Client: The target is a PRC-barrel domain-containing protein from Candidatus Thermoplasmatota, possibly one domain of it: MGDKSDEMMAGIKKKDPLSLLSRFVADKEGNRIGESISIYKDLLIIKKDGDYYAIPLKHVDELKGEEIHLKGIVQWKKAKELAEEWKKNV

The starting antibody Fv is: VH: QITLKESGPTLVKPTQTLTLTCTVSGFSHRWNQDHWIRQPPGKALEWLGVIYSDGVPDYNAAFMSRLTITKDNSKNQVVLTMNNMDPVDTATYYCARIDFDIMILHYWGQGTLVTVSS VL: DIQMTQSPSSLSASVGDRVTITCKASQDIEDDLAWYQQKPGKAPKLLIYDASNRATGVPDRFSGSGYGTDFTFTISSLQPEDIATYFCQQEEIVPFTFGQGTKLEIK

A model of the two together, with the target as the first chain:
């Protein structure tokens, strides 16, 4: 997604939840931490190193280019616990 | 501009079932998340439940046994059903929609007072 | 469930005064806290989200701060139209929970 539309959306708040699927996910500092694979309730499901984690959609800051950028540091233990409910329903 | 409006009966008798409909207008977004909240007179707001965009609900455990929330996205309607009403359930009932850009209950209906009395 | 304890429960102040209201969460909610204004007979109106961000159209005399469990809401210079009940809401996890509110009156 390197066209003019992507540049105009840089730094813009997320507008369509479906645009958050199949994206690299980066923390606040820009480090890639995994890929988005699904949305369940208000959770973004991320696959990382063969495991699944869930991040509340409210912690998504913006979609910038092909990456989802998060607002802060991931609470990995909590994120893994949140993903357990999704796992039971897939 | 998004508007929400609760409609349904304003007086129910104890043991009856309450059905309220929230109609959302003024904005069409296929990803939406709608909540029901009530406020007993002079008391704090109480969260009842949510229905997510995928049609999955979550309920406050205190009401879970008698509460059902459903939605019809084609009509932009969300329906609350609450069984076995009691006078302590007298409250103003609100529907509210998440503002997806900030993930906060930003859009609220005007509320409807439901009185439960014989 | 996360309990939200708000203080004071009521407050009387003069126009032009600085007003401060606090909210304490029973567990860490990061910045997942909103402040609402509610006038009698009306629905809540969002003022502050994520502890410190003003909602669109909210005057800059309204502000919020805090992280974790302790949060503060401030009206820098009270106006007559600010008479209302103010309450916080945690948005970290369902069930969402609300403070009992602070009823603000003009002296």
């Amino acid at each position: 997604m390197g066209d003019k539309s992507d540049e105009m959306m840089a730094g813009i708040k997320k507008k369509d939840p479906l645009s958050l699927l199949s994206r690299f996910v980066a923390d606040k500092e820009g480090n890639r931490i995994g890929e988005s694979i699904s949305i369940y309730k208000d959770l973004l499901i991320i696959k990382k190193d063969g495991d699944y984690y869930a991040i509340p959609l409210k912690h998504v800051d913006e979609l910038k280019g092909e990456e989802i950028h998060l607002k802060g540091i991931v609470q990995w233990k909590k994120a893994k616990e949140l993903a357990e409910e999704w796992k039971k329903n897939v | 501009q998004i508007t929400l409006k609760e409609s349904g009966p304003t007086l129910v008798k104890p043991t009856q079932t309450l059905t309220l409909t929230c109609t959302v207008s003024g904005f069409s977004h296929r990803w939406n998340q709608d909540h029901w909240i009530r406020q007993p007179p002079g008391k704090a707001l109480e969260w009842l439940g949510v229905i997510y965009s995928d049609g999955v609900p979550d309920y406050n455990a205190a009401f879970m046994s008698r509460l059902t929330i459903t939605k019809d996205n084609s009509k932009n309607q969300v329906v609350l059903t609450m069984n076995n009403m009691d006078p302590v359930d007298t409250a103003t009932y609100y529907c509210a929609r998440i503002d997806f850009d900030i993930m906060i209950l930003h859009y609220w209906g005007q509320g409807t007072l439901v009185t439960v009395s014989s | 469930d996360i309990q939200m304890t708000q203080s004071p429960s009521s407050l009387s102040a003069s126009v032009g005064d600085r007003v401060t209201i606090t909210c304490k969460a029973s567990q860490d909610i990061e910045d997942d806290l909103a402040w609402y204004q509610q006038k009698p007979g009306k629905a809540p109106k969002l003022l502050i989200y994520d502890a410190s961000n003003r909602a669109t159209g909210v005057p800059d005399r309204f502000s919020g701060s805090g992280y974790g469990t302790d949060f503060t809401f401030t009206i820098s210079s009270l106006q007559p139209e600010d008479i209302a009940t103010y309450f916080c809401q945690q948005e970290e996890i369902v069930p969402f929970t609300f403070g009992q509110g602070t009823k603000l009156e003009i002296k």

What does the site look like?

Consultant: Every structure and binding outcome here comes from prediction rather than measurement. Numbering runs sequentially along each chain. The target offers a hydrophobic patch around P17 and L57, ringed by lysines. Heavy-chain W31 covers the patch, while acidic antibody residues pair with target K15, K41, K58, K71 and K78. Each trial modifies the parent, meaning the best design so far.

Client: Trial 1 is heavy-chain I102→W, at a CDR-H3 position with no steady target contact. Does the variant hold on as well as before?

Consultant: Yes, about as well, by prediction. Tryptophan finds no lasting partner either, and heavy-chain F100 loses contact with target K14. The parent stays.

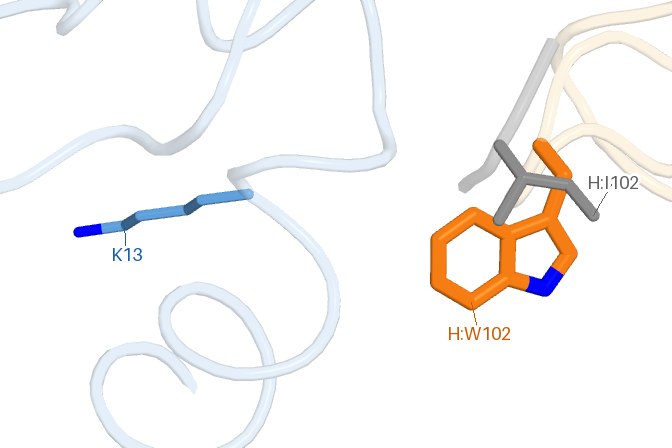
Heavy-chain I102→W near target K13, with the old side chain gray, the new one orange and target residues blue. Throughout, dashed lines are the polar contacts of just the one model drawn; the text counts only contacts that most of the models share.

Client: Trial 2 combines heavy-chain H29→Q, W31→I and D58→Q. H29 touches target P17 and hydrogen-bonds to the K15 backbone, W31 covers target P17 and L57, and D58 pairs with target K41. Is binding better, or not?

Consultant: Not. It is predicted to be far worse, with no reliable pose. Losing a ring and a salt bridge together may be too costly, but no single substitution can be blamed.

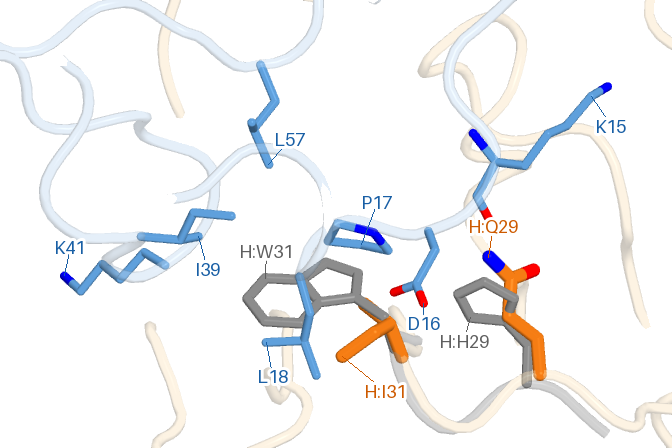
Heavy-chain W31→I and H29→Q, laid onto the parent's pose, near target K15, P17 and L57.

Client: Trial 3 makes heavy-chain F100→Y with light-chain E30→K and D32→R. F100 lies against target K14, K15 and P17, E30 grazes target H59 and Q75, and D32 pairs with target K58. Should it keep, gain or lose binding?

Consultant: It is expected to lose a great deal, and no convincing complex forms. Turning two acids into bases probably creates repulsion at this lysine-rich site. The tyrosine's own effect is unknown.

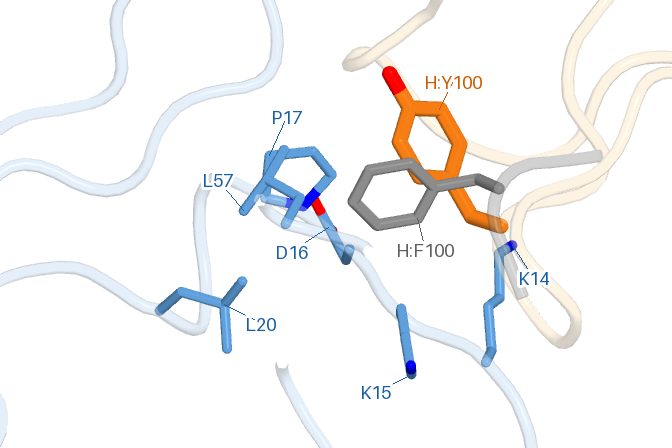
Heavy-chain F100→Y near target K14, K15 and P17.

Client: Trial 4 takes heavy-chain W31→M and F100→K, replacing two rings that touch target P17, plus light-chain E30→L at the rim. In what direction, if any, does binding move?

Consultant: Sharply downward in the prediction, leaving the pose uncertain. Less hydrophobic cover and a more positive charge could both contribute.

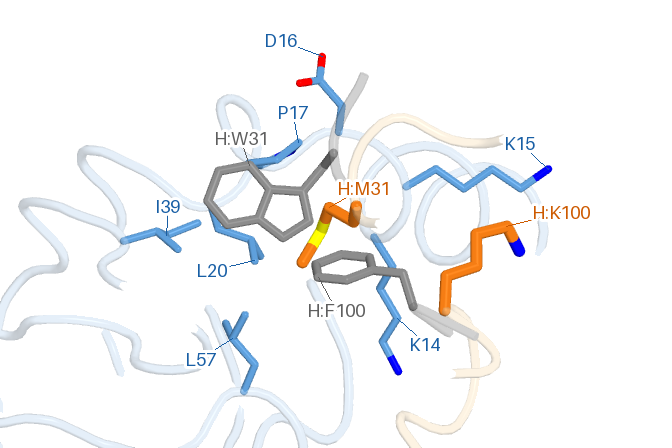
Heavy-chain F100→K and W31→M near target K15, P17 and L57.

Client: Trial 5 is heavy-chain F100→V alone, removing the ring beside target K14, K15 and P17. Would the antibody bind better or worse?

Consultant: Better, as modelled, and this becomes the parent. Valine keeps only target P17, while heavy-chain W31 also reaches target L18. A smaller side chain here may let the neighboring loop settle more comfortably.

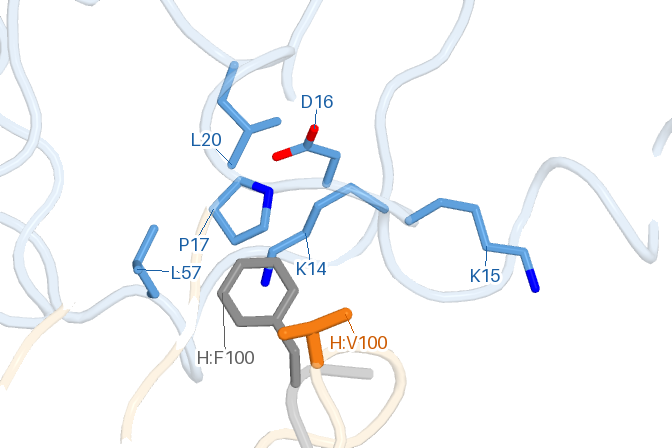
Heavy-chain F100→V near target K14, K15 and P17.

Client: Trial 6 brings heavy-chain R30→D, V56→L and D58→P. R30 pairs with target D16 and touches L18; V56 and D58 both meet target K41. Does it still hold on as well?

Consultant: No, it is predicted to hold far less well, without a dependable pose. Two salt bridges lose their partners, the new aspartate may repel target D16, and proline may distort CDR-H2.

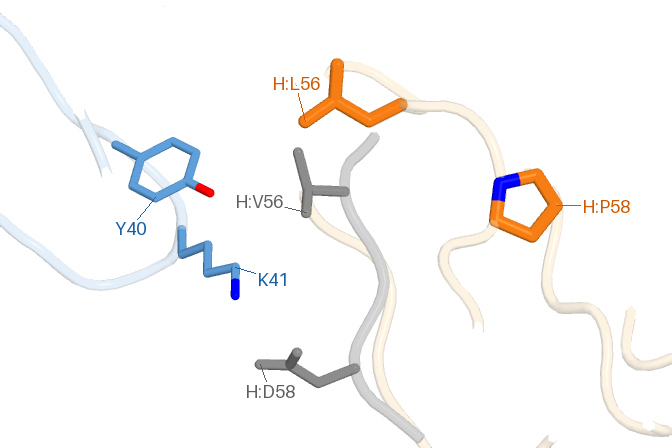
Heavy-chain V56→L and D58→P, laid onto the parent's pose, near target Y40 and K41.

Client: Trial 7 has heavy-chain W31→L and D54→Q with light-chain E91→Q. W31 covers target P17, L18 and L57, D54 hydrogen-bonds to the target K41 backbone, and E91's backbone bonds to target K58. Is binding better?

Consultant: Not better; the prediction is about unchanged, so the parent stays. In a shifted pose, leucine meets target K15, P17, I39 and L57, and heavy-chain Q54 bonds to the backbone of target I39 and K41. Light-chain Q91 makes no steady contact. Gains and losses seem to cancel.

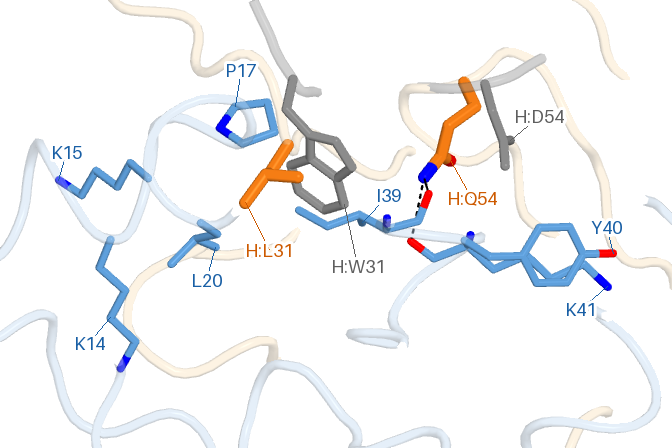
Heavy-chain W31→L and D54→Q near target P17, I39 and K41.

Client: Trial 8 is heavy-chain D101→W. In this parent, the aspartate only brushes target K14 and K15. Is binding expected to be kept, gained or lost?

Consultant: Likely kept. Tryptophan rests against target I12, K14 and K15, and light-chain D50 gains a salt bridge to target K71. The added contacts bring no clear predicted benefit, and the substitution is not retained.

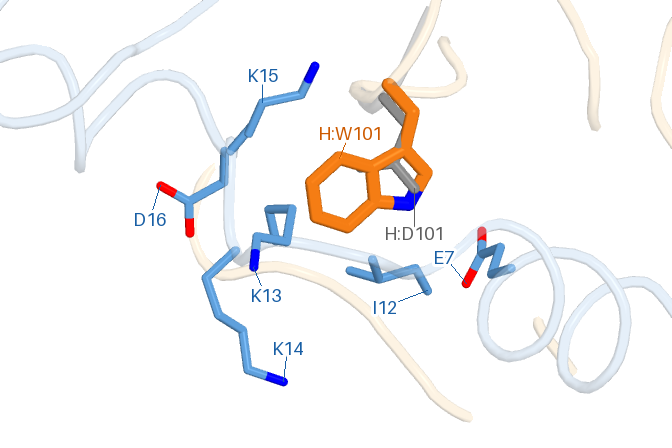
Heavy-chain D101→W near target I12, K14 and K15, with the parent laid onto the new pose.

Client: Trial 9 is heavy-chain M103→G, where methionine lies against target L57 and K58. Which way does binding move?

Consultant: Steeply downward, by prediction, with no trustworthy pose. This single substitution shows that the position matters. Glycine presumably leaves a gap over the leucine and the lysine's hydrocarbon stem, and may also loosen CDR-H3.

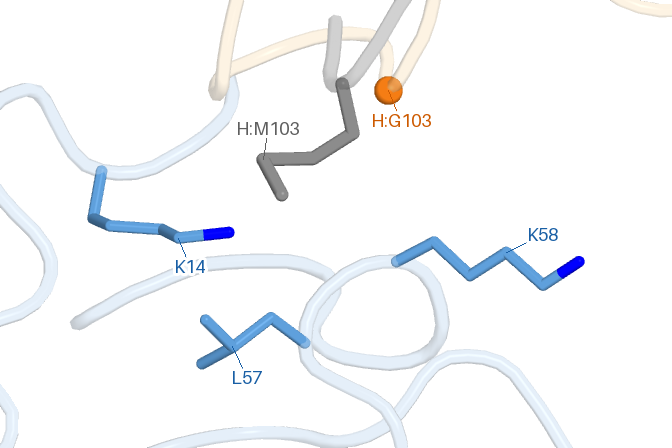
Heavy-chain M103→G, laid onto the parent's pose, near target L57 and K58.

Client: Trial 10 joins heavy-chain W31→A and I102→D with light-chain D32→E. W31 covers target P17, L18 and L57, I102 has no regular partner, and D32 pairs with target K58. Better or worse?

Consultant: Worse, the prediction suggests. The pose shifts and alanine reaches only target P17. Light-chain E32 keeps the bridge to target K58, which heavy-chain D102 just grazes. Uncovering the hydrophobic patch is a plausible cause, though it is not isolated.

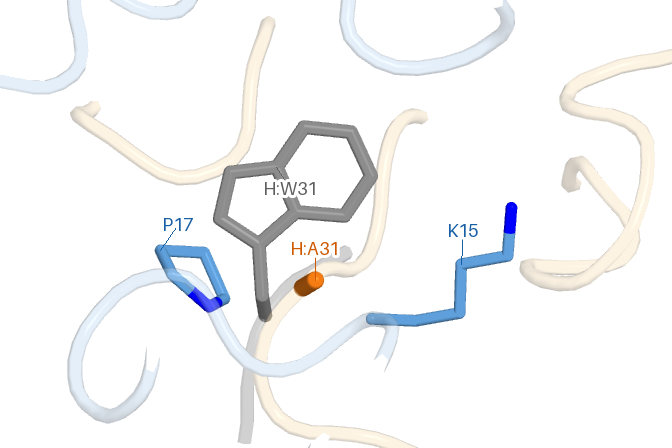
Heavy-chain W31→A near target K15 and P17, with the parent laid onto the new pose.

Client: Trial 11 makes heavy-chain R30→Y, G55→D and P57→K. Of these, only R30 steadily touches the target, at D16 and L18. Does the variant hold on as well as before?

Consultant: Yes, and it is predicted to do even better, so all three enter the parent. Tyrosine lies against target D16 and L18, hydrogen-bonding to D16 and the L18 backbone. Light-chain D50 and E92 gain salt bridges to target K58 and K78, respectively. Tyrosine is the most visible explanation, but the other two substitutions, still without steady contacts, could shape CDR-H2.

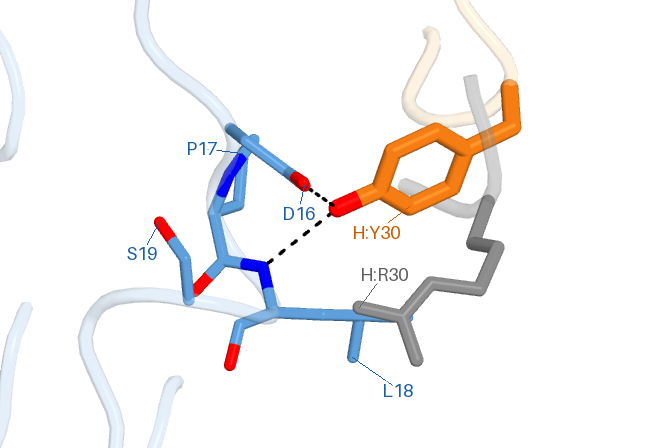
Heavy-chain R30→Y near target D16, P17 and L18.

Client: Trial 12 combines heavy-chain W31→F, S53→F and V100→T. W31 now touches target P17, D42 and L57, S53 has no steady partner, and V100 skims target K15 and P17. Is binding better, or not?

Consultant: Better, yes, as computed, and this becomes the parent. The pose shifts. Heavy-chain F31 meets target K13, P17, L20, I39 and L57, while heavy-chain F53 covers target P17, I39 and K41. Heavy-chain T100 only grazes target K13, and heavy-chain Y30 trades its hydrogen bonds and target L18 for packing against K14 and K15. The two phenylalanines probably bury the patch more fully, although the gain belongs to the whole set.

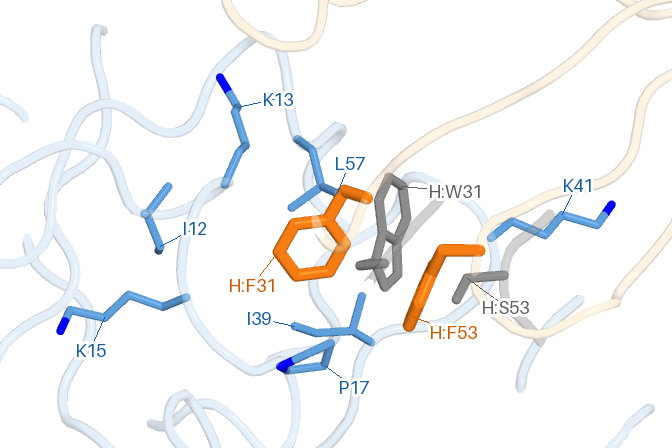
Heavy-chain W31→F and S53→F near target P17, I39, K41 and L57.

Client: Trial 13 has heavy-chain F53→Y and M103→R with light-chain E30→D. F53 covers target P17, I39 and K41, M103 meets target K13, L57 and K58, and E30 now pairs with target K78. Should it keep, gain or lose binding?

Consultant: It is expected to lose heavily. Yet arginine adds a salt bridge to target D42, tyrosine bonds to the target I39 backbone, and aspartate keeps target K78. Those contacts do not explain the loss. Burying polar groups, especially a positive charge beside target K58, may cost more than the new bonds repay.

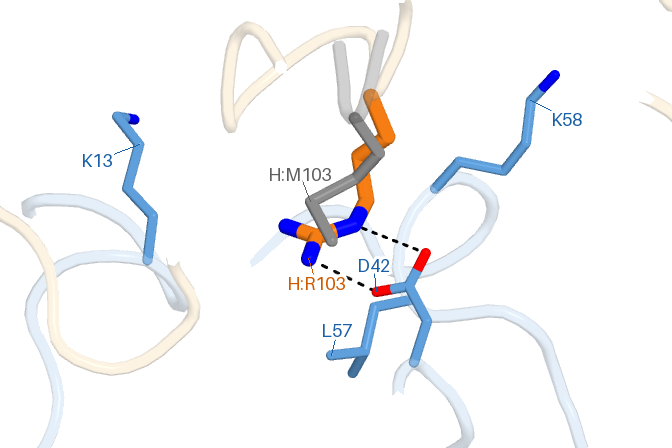
Heavy-chain M103→R near target K13, D42, L57 and K58.

Client: Trial 14 takes heavy-chain F31→Y and Y52→K with light-chain E30→L. F31 sits on the hydrophobic patch, Y52 lies against target K41 and D42, and E30 pairs with target K78. In what direction does binding move?

Consultant: Far downward in the prediction, with no settled pose. A hydroxyl in the patch, a lysine beside target K41 and a lost salt bridge are all possible causes.

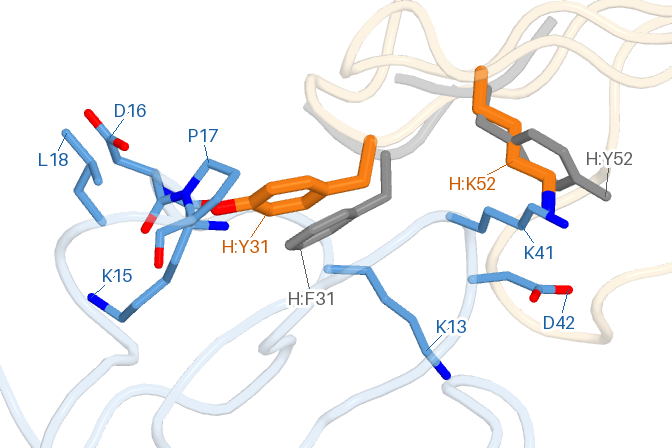
Heavy-chain F31→Y and Y52→K, laid onto the parent's pose, near target P17, K41 and D42.

Client: Trial 15 makes heavy-chain Y30→K with light-chain E91→D and I93→T. Y30 runs along target K14 through P17, while the other two lack steady contacts. Would it bind better or worse?

Consultant: Worse, according to the prediction. Lysine keeps target K14 and K15 but loses D16 and P17. Light-chain D91 gains a salt bridge to target K58, apparently too little to offset losing the ring and placing a positive charge among lysines.

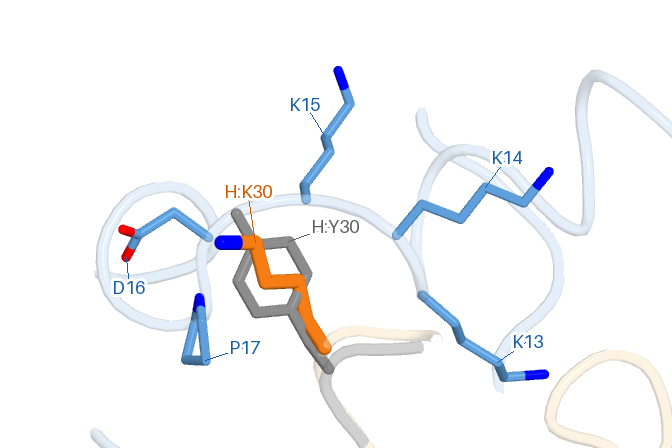
Heavy-chain Y30→K near target K14, K15, D16 and P17.

Client: Trial 16 is heavy-chain V56→L, where valine rests against target Y40 and K41. Does it still hold on as well?

Consultant: Yes, about as well, as modelled, and the parent stays. Leucine touches the same two residues. That tolerance hints that the other substitutions drove the loss in trial 6, though the parent differs.

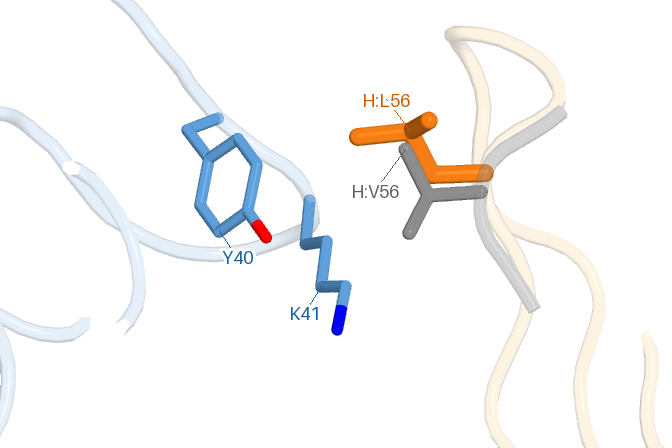
Heavy-chain V56→L near target Y40 and K41.

Client: Trial 17 combines heavy-chain T100→N and I104→L with light-chain E30→D. T100 grazes target K13, I104 grazes target K58, and E30 pairs with target K78. Is binding better?

Consultant: Not better; it is predicted to be about the same, so none carries forward. Asparagine bonds to the target K13 backbone, leucine has no steady contact, and aspartate keeps the salt bridge. Heavy-chain Y30 loses target K14. These look like small trades at the rim.

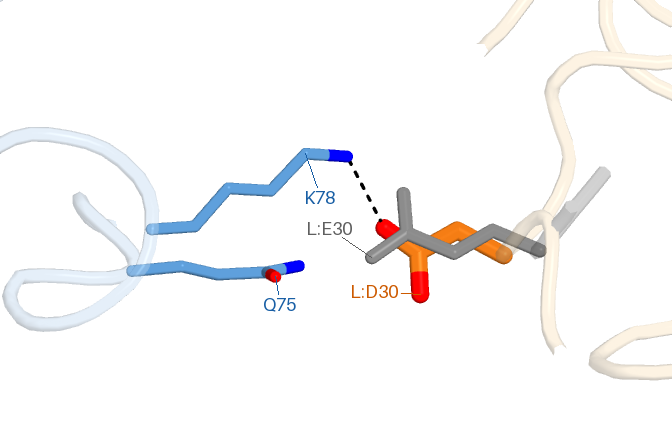
Light-chain E30→D near target Q75 and K78.

Client: Which design comes out best overall?

Consultant: The one from trial 12, predicted to bind far better than the start, with a confidently modelled interface. It carries heavy-chain R30→Y, W31→F, S53→F, G55→D, P57→K and F100→T, the last by way of valine. The light chain is unchanged.

Its sequence is: VH: QITLKESGPTLVKPTQTLTLTCTVSGFSHYFNQDHWIRQPPGKALEWLGVIYFDDVKDYNAAFMSRLTITKDNSKNQVVLTMNNMDPVDTATYYCARIDTDIMILHYWGQGTLVTVSS VL: DIQMTQSPSSLSASVGDRVTITCKASQDIEDDLAWYQQKPGKAPKLLIYDASNRATGVPDRFSGSGYGTDFTFTISSLQPEDIATYFCQQEEIVPFTFGQGTKLEIK

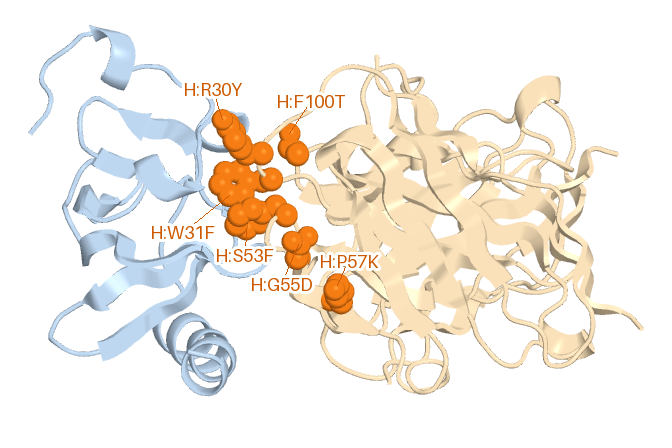
The whole final complex, with the target pale blue, the antibody pale orange and side chains that differ from the start as orange spheres.

Client: What does this target want from a binder?

Consultant: The predictions favor a hydrophobic center with an acidic rim. Heavy-chain F31, F53 and M103 together cover target P17, L20, I39 and L57, flanked by the rings of heavy-chain Y30 and Y52. Heavy-chain position 100 does better with compact valine than with phenylalanine, and appears to accept threonine or asparagine. Around the rim, heavy-chain D58 pairs with target K41, light-chain D32 and D50 with target K58, and light-chain E30 and E92 with target K78.

Extra bulk at heavy-chain 56, 101 or 102 brings no clear predicted gain. Avoid stripping the side chain from heavy-chain 103. The predictions also disfavor alanine at heavy-chain 31, removal of salt-bridging acids, and positive charges facing the target's lysines, though those warnings rest on combined substitutions.